# A nanobody on a helical face of a pyrophosphokinase

The starting design is a nanobody modelled against 2-amino-4-hydroxy-6-hydroxymethyldihydropteridine pyrophosphokinase from the PVC group of bacteria. Its three binding loops, CDR1, CDR2 and CDR3, gather around one target helix.

Target: MVTAYIAFGSNLSDRNKNIQDAILLLKTHPKIKVIKTSSIIETEPEGGLKQGKFLNGAVKIETDLSARQLLQALQDVENKLGRERAVKNGPRTIDLDIIFYNDQTINEPDLIIPHPRWSQRSFVKDPIQEICE

Starting nanobody: QVQLQESGGGLVQAGGSLRLSCAASGSSLPFDLMGWYRQAPGKLRELVAAILLRGITAYADSVKGRFTISRDNAKNTVYLQMNSLKAEDTAVYYCNALRSYVPDGEDYWGQGTQVTVSS

Folding the sequences together gives this model.
């Protein structure tokens, strides 16, 4: 069993329902146990663009998956939520990022842990600090 | 107060079909997630299929293409159509319903229904 921290964000459609459904789908995975969820916070989009505000938070999990397998499981959830919307090939409704995977450092082209910008982003850092030991 | 009642289990020959039903009572609101898990003797309980309120589904790899989950939100009921049954599908099947995504939120289970597939 490995402890991992997943950041989530949504700024399309029903943001709360996207987050709820994402975490519910994670709970269906036989090798993932959801341990703790942060408060959800609302943040402004960066760059002053005209788009909806983000809802952000984090979830603490325990898992028997490797980091690569966990990445695939998160991508499957993102695809289900994006693929099941009205628009094929439309933008994803939910982002799920691995922030920490135990105390390990992983540096592969498509898998970097700890996430390289986690400490620069309060909408990632603050939710994780809320739910970490 | 919330209770889940499974039905439709039984004995079936390999290649056959069964339809499981699970009705939830004690709540007028639909659940955000409903699903089916199974447990064979000496094995851990495993996901079979789950369905979100808006109809998004998840399936175990071992049942994809053979099993179909559906739900009737007005009846607070989830169904599992099981086709092309195999001996390895033999297990107790449990209905599950979740109202909240938080870890210690309300998580309801049925008492289980036996499915036995003879070869």
């Amino acid at each position: 069993m490995v402890t991992a921290y997943i950041a989530f964000g949504s700024n399309l459609s029903d943001r709360n329902k996207n987050i709820q459904d994402a975490i519910l789908l994670l709970k269906t995975h036989p090798k993932i146990k959801v341990i703790k969820t942060s408060s959800i916070i609302e943040t402004e989009p960066e760059g002053g663009l005209k788009q909806g505000k983000f809802l952000n938070g984090a979830v603490k999990i325990e898992t028997d998956l490797s980091a690569r397998q966990l990445l695939q499981a998160l991508q499957d959830v993102e695809n289900k939520l994006g693929r099941e919307r009205a628009v094929k090939n439309g933008p994803r409704t939910i982002d799920l990022d691995i922030i920490f995977y135990n105390d390990q450092t992983i540096n592969e082209p498509d898998l970097i842990i700890p996430h390289p910008r986690w400490s620069q982003r309060s909408f990632v850092k603050d939710p994780i600090q809320e739910i970490c030991e | 107060q919330v209770q889940l009642q499974e039905s439709g289990g039984g004995l079936v020959q390999a290649g056959g079909s069964l339809r499981l039903s699970c009705a939830a009572s004690g709540s007028s609101l639909p659940f955000d997630l409903m699903g089916w898990y199974r447990q064979a003797p000496g094995k851990l309980r495993e996901l079979v299929a789950a369905i979100l309120l808006r109809g998004i589904t998840a399936y175990a790899d071992s049942v994809k293409g053979r099993f179909t989950i559906s739900r009737d939100n007005a009846k607070n009921t989830v169904y599992l159509q099981m086709n092309s049954l195999k001996a390895e599908d033999t297990a107790v099947y449990y209905c599950n319903a979740l109202r909240s995504y938080v870890p210690d939120g309300e998580d309801y289970w049925g008492q289980g229904t036996q499915v036995t597939v003879s070869s």

Numbering is sequential along each chain and follows no antibody scheme. The nanobody's Leu33, Leu52, Leu98 and Tyr101 surround target Leu24 on that helix. Nearby, nanobody Asp32 and Arg54 make polar contacts, and CDR2 extends to a second helix at target Lys80 and Leu81.

Every structure and outcome here is a prediction, with no measured affinity behind it. Each round tests a substitution in the working design, the best nanobody so far, and only improvements are carried forward.

## CDR3 along the helix edge

Round 1 tries Tyr101Phe, where the tyrosine rests against target Gln20, Ile23, Leu24 and Thr37. The variant ranks far worse. Phenylalanine keeps only Gln20 and Ile23, suggesting that the hydroxyl helps seat the ring in this arrangement of the loop.

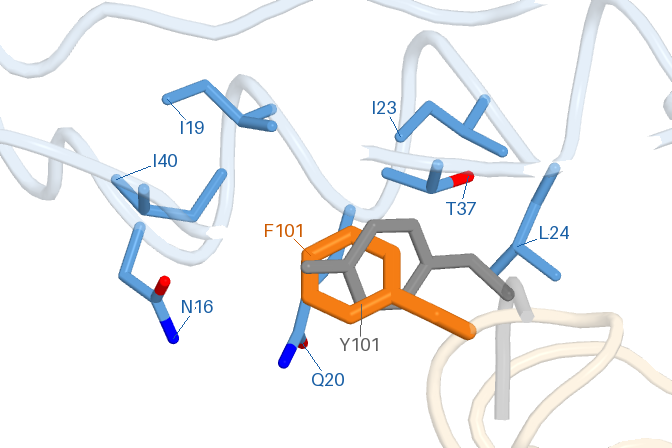
Tyr101Phe, with the old side chain in gray, the new one in orange and target residues, including Gln20, Ile23, Leu24 and Thr37, in blue. The close-ups each come from a single predicted structure, whose polar contacts are dashed; some don't hold up in repeat predictions, and the text doesn't count them.

Round 2 makes Val102Leu, at a residue whose backbone hydrogen-bonds to target Lys27. The prediction is about level, so valine stays. The bond persists, and nanobody Tyr101 adds its own backbone bond to Lys27. A contact through the backbone probably gains little from a longer side chain.

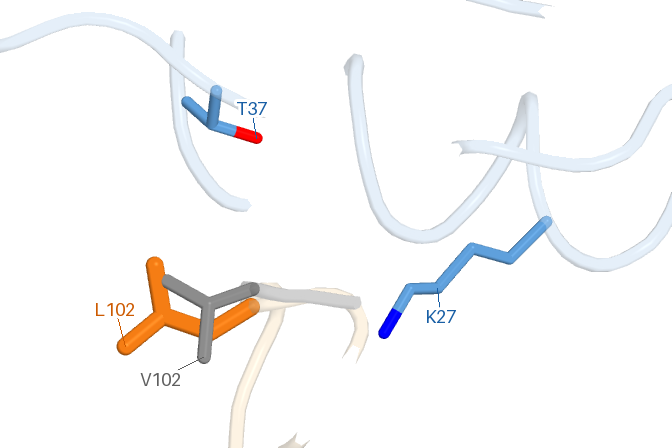
Val102Leu beside target Lys27 and Thr37.

In round 3, Pro103Tyr replaces a proline lying on target Val34 and Ile35. It comes out behind in the prediction. Tyrosine finds no lasting partner, nanobody Val102 loses its bond to target Lys27, and nanobody Leu33 leaves target Thr28. Proline's rigidity may help hold the loop in place.

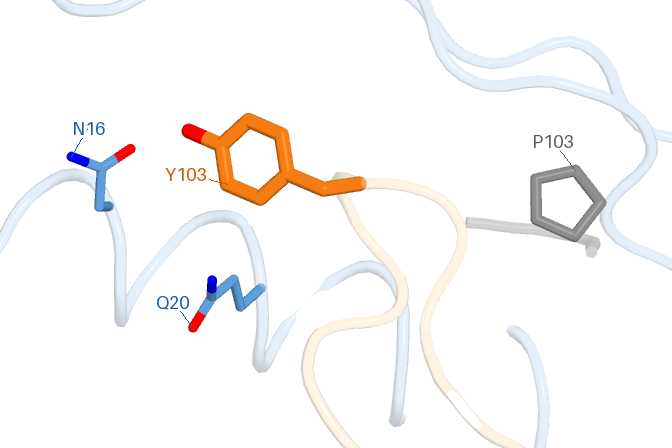
Pro103Tyr near target Asn16 and Gln20, with the old binder laid onto the new pose.

## CDR2 between the helices

Round 4 tests Ile56Arg, where isoleucine touches target Leu81 and Glu84. The result is far inferior by the score. The variant cannot be placed reliably on the target, so its contacts are unknown. A long, charged side chain may be a poor substitute for compact hydrophobic packing.

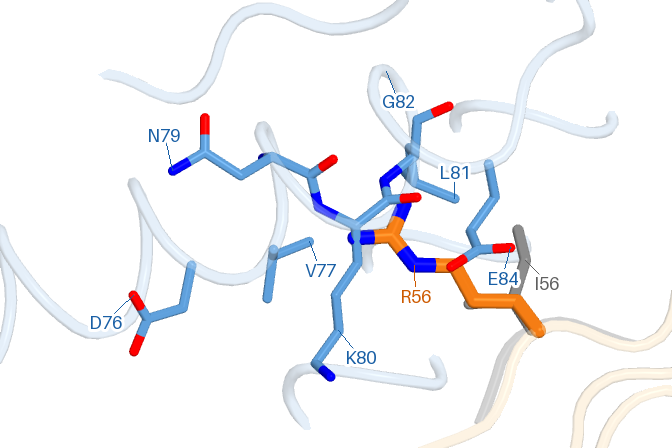
Ile56Arg laid onto the earlier design's pose, near target Lys80, Leu81 and Glu84.

Arg54Tyr, in round 5, changes an arginine that leans on target Lys17, hydrogen-bonds to Asn18 and forms a salt bridge with Asp21, though it lies near the like charge of Arg85. This ranks far worse. No dependable binding geometry emerges. The charge pairing with Asp21, which tyrosine cannot supply, plausibly anchors CDR2.

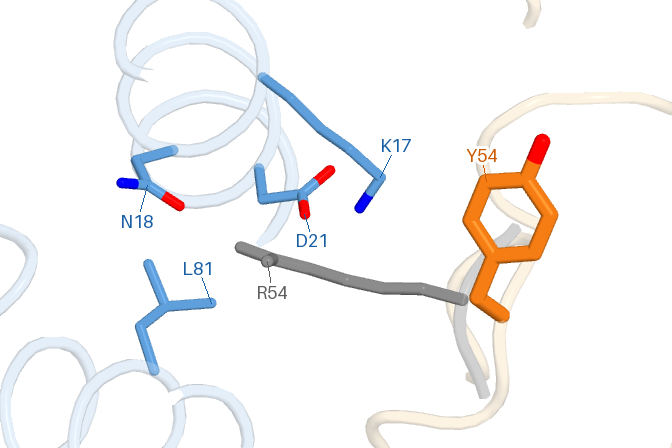
Arg54Tyr with target Lys17, Asn18 and Asp21.

## The helix face and its flanks

Round 6 introduces Gly105Phe at a CDR3 glycine with no consistent target contact. It comes out ahead in the prediction and joins the working design. The ring covers target Ile23 and Leu24, and burying that hydrophobic surface is the likely benefit.

The surroundings also rearrange. Nanobody Tyr101 gives up target Gln20 and Ile23, while nanobody Ser100 and Val102 settle against Gln20. Farther away, nanobody Ile56 gains target Lys80, and nanobody Leu33 loses target Thr28.

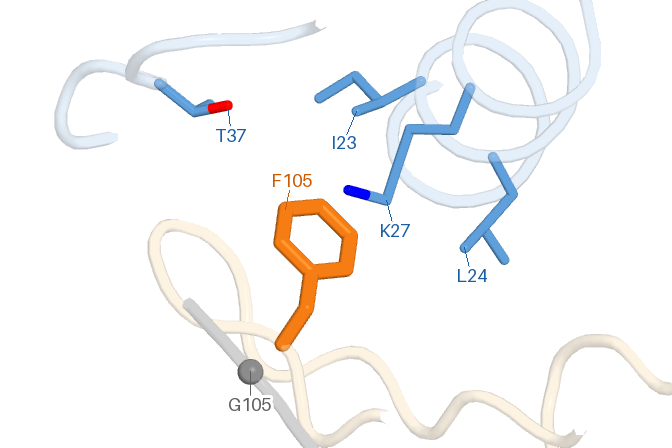
Gly105Phe with target Ile23, Leu24, Lys27 and Thr37.

Round 7 tries Ile56Leu, with isoleucine now against target Lys80 and Leu81. The variant is inferior by the score. Leucine retains only Leu81, and nanobody Arg54 replaces Leu53 against target Lys17. Since leucine and isoleucine are isomers, shape seems to matter here as well as hydrophobicity.

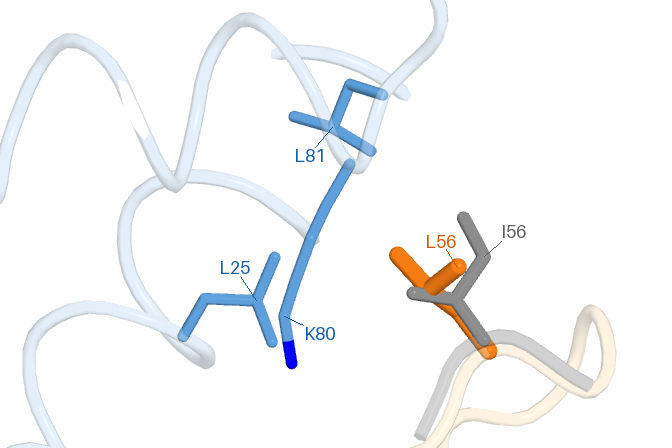
Ile56Leu among target Leu25, Lys80 and Leu81.

In round 8, Leu98Phe enlarges a CDR3 side chain touching target Leu24 and Lys27. It ranks worse. Both contacts remain, and nanobody Phe105 also reaches Lys27, so the contacts do not explain the decline. The ring may be too bulky.

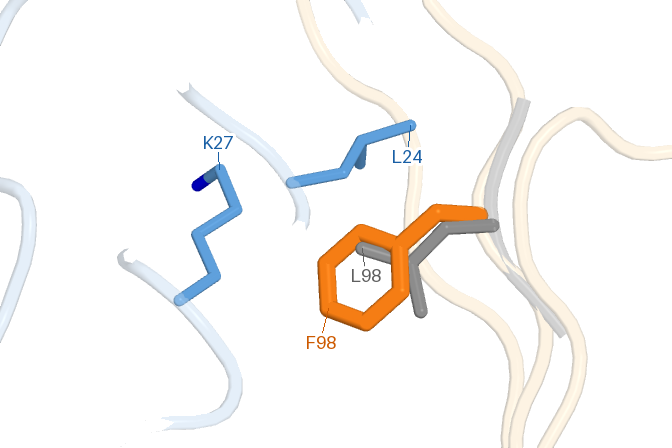
Leu98Phe beside target Leu24 and Lys27.

Round 9 makes Asp32Ser in CDR1, where aspartate now forms a salt bridge with target Lys17. The prediction puts it behind. Serine only grazes target Leu24, and nanobody Leu53 slips off Lys17. Serine may be too short to serve this polar edge.

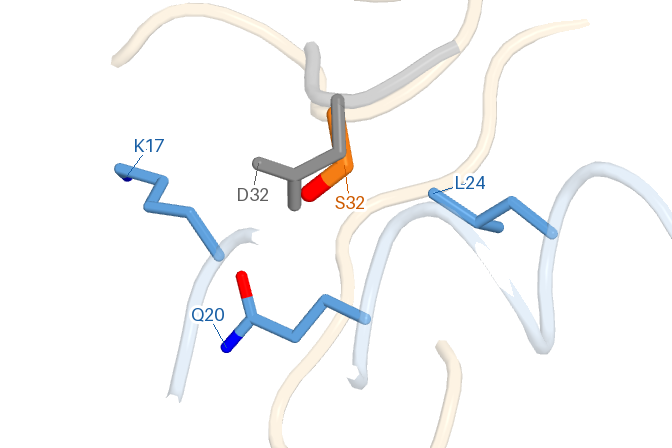
Asp32Ser with target Lys17, Gln20 and Leu24.

Round 10 repeats Val102Leu, but valine now nestles against target Gln20, Ile23 and Ile40. The variant is superior by the score and becomes the working design. Leucine touches target Ile19, Gln20 and Ile40. Nanobody Ser100 gains a hydrogen bond to Gln20, nanobody Phe105 and Leu33 reach target Lys27 and Thr28 respectively, and nanobody Leu53 loses target Lys17.

The substitution that made little difference in round 2 probably helps now because Gly105Phe has given this side chain a hydrophobic patch to fill.

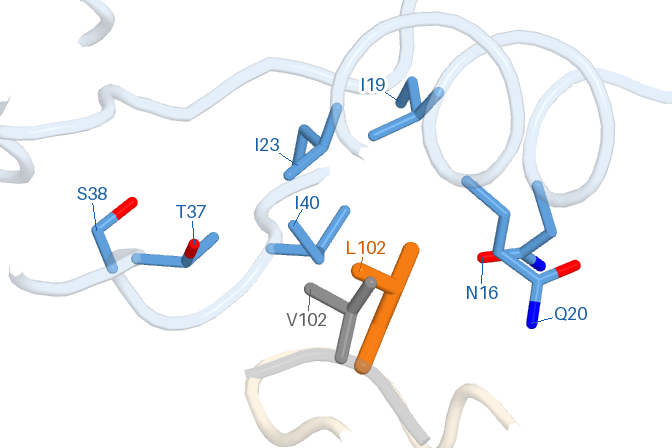
Val102Leu among target Ile19, Gln20, Ile23 and Ile40.

Leu98Ile, in round 11, reshapes the leucine resting on target Leu24 and Lys27. It ranks better and is kept. Isoleucine touches only Leu24. Nanobody Asp32 gains a hydrogen bond to target Gln20 as nanobody Ser100 loses its bonds there, and nanobody Leu33 leaves target Thr28. These exchanges do not clearly explain the gain, though branching nearer the backbone may fit the site better.

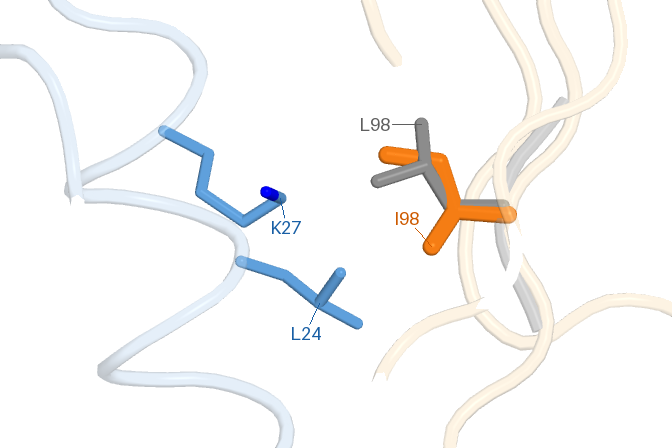
Leu98Ile beside target Leu24 and Lys27.

## The rim and the cluster at target Leu24

Round 12 tests Ala50Arg at a CDR2 alanine that just brushes target Thr28. It comes out behind in the prediction. Arginine lies against Thr28 and hydrogen-bonds to it, but the bonds from nanobody Asp32 to target Gln20 and from the nanobody Thr57 backbone to target Lys80 disappear. Making room for arginine may cost more than its new contacts return.

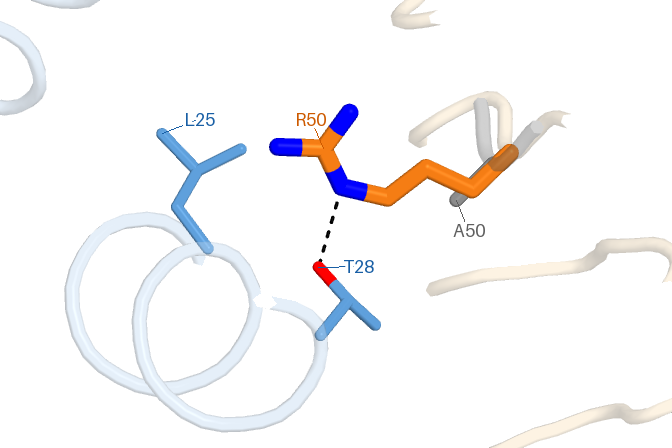
Ala50Arg near target Leu25 and Thr28.

In round 13, Asp32Glu lengthens the residue that pairs with target Lys17 and hydrogen-bonds to Gln20. The ranking hardly moves, and aspartate stays. Glutamate only skims target Gln20 and Leu24, but nanobody Ser100 regains its bonds to Gln20, perhaps compensating.

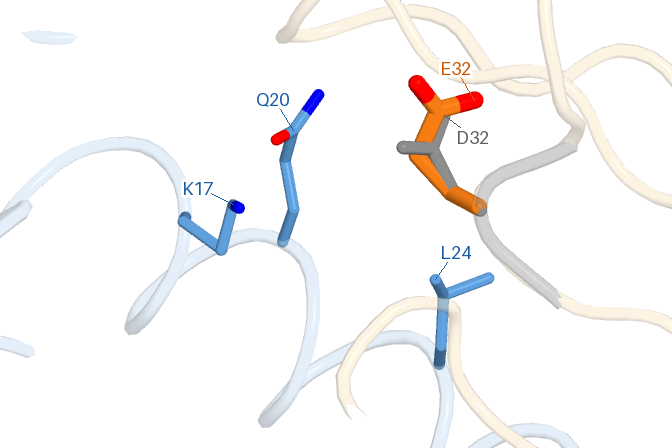
Asp32Glu with target Lys17, Gln20 and Leu24.

Round 14 tries Asp32Asn, removing the charge from that same partner of target Lys17 and Gln20. By the score it is roughly a tie, so the working design is unchanged. Asparagine keeps the Gln20 hydrogen bond, and nanobody Ser100 adds one through its backbone. The salt bridge therefore appears dispensable.

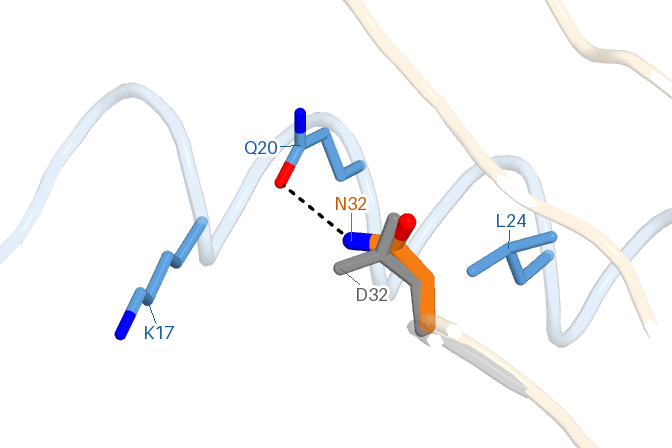
Asp32Asn near target Lys17, Gln20 and Leu24.

Ile98Val, in round 15, trims a side chain that touches target Leu24. It ranks about the same, and isoleucine remains. Valine still reaches Leu24, nanobody Asp107 gains a salt bridge with target Lys27, and nanobody Pro103 loses target Ser38. Valine and isoleucine both branch at the beta carbon, which may be what suits this position.

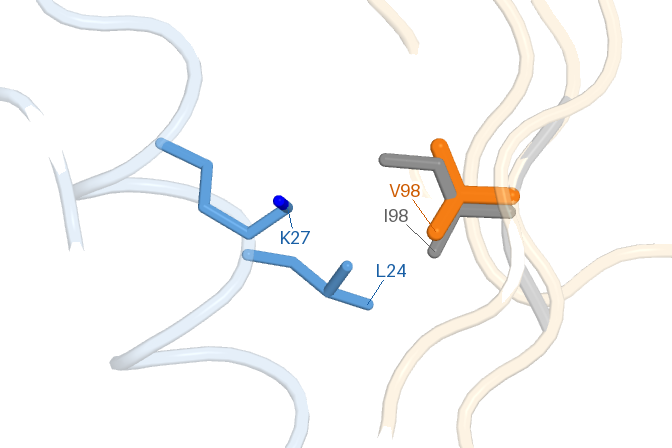
Ile98Val beside target Leu24 and Lys27.

Round 16 makes Leu33Val in CDR1, at another residue lying on target Leu24. This variant is inferior by the score. Valine keeps the contact, but nanobody Leu52 loses Leu24 and nanobody Asp32 loses its bond to target Gln20. Nanobody Ser100 bonds to Gln20 instead, and nanobody Arg54 meets target Lys17. The shorter side chain may unsettle the hydrophobic cluster.

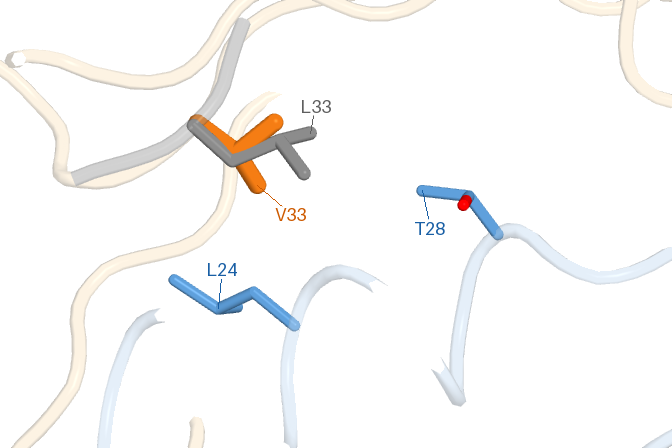
Leu33Val with target Leu24 and Thr28.

In round 17, Leu53Met changes a CDR2 leucine that lies along target Lys17 in the working design. The prediction is essentially unchanged, so leucine stays. Methionine makes only glancing contact with Lys17, suggesting that this packing contributes little.

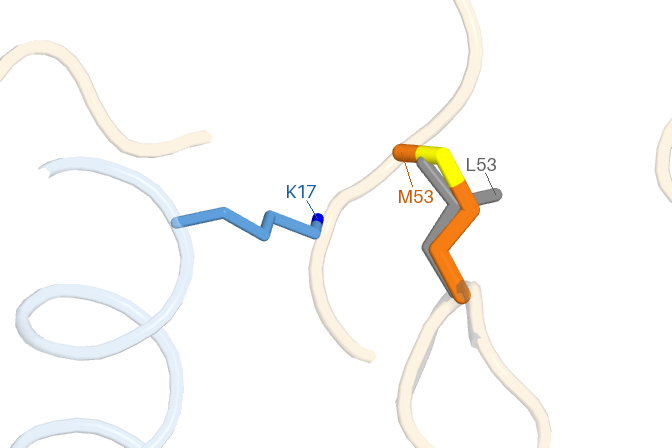
Leu53Met beside target Lys17.

## The interface as a whole

The best design carries Leu98Ile/Val102Leu/Gly105Phe. It ranks far better than the start, and its interface is predicted with confidence.

Final nanobody: QVQLQESGGGLVQAGGSLRLSCAASGSSLPFDLMGWYRQAPGKLRELVAAILLRGITAYADSVKGRFTISRDNAKNTVYLQMNSLKAEDTAVYYCNAIRSYLPDFEDYWGQGTQVTVSS

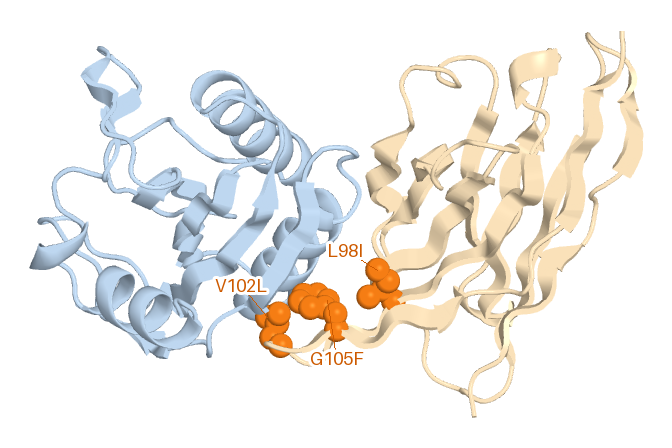
The final complex, with the target in pale blue, the nanobody in pale orange and the Leu98Ile/Val102Leu/Gly105Phe side chains as orange spheres.

The predictions favor a binder that surrounds target Leu24 with well-fitted hydrophobic side chains: leucines at nanobody positions 33 and 52, isoleucine or valine at 98, and phenylalanine at 105. With that ring present, they prefer leucine at 102, reaching target Ile19 and Ile40.

Around this core, they favor keeping nanobody Arg54 against target Asn18 and Asp21, and nanobody Ile56 against the second helix, where the neighboring Thr57 backbone bonds to target Lys80. Nanobody position 32 accepts aspartate, glutamate or asparagine, and 53 accepts leucine or methionine.

The predictions disfavor extra bulk as arginine at 50 or phenylalanine at 98, shortening to serine at 32 or valine at 33, tyrosine at 54, and arginine or leucine at 56. They also favor retaining nanobody Tyr101 and Pro103, although each is tested against just one alternative, and only in the starting loop.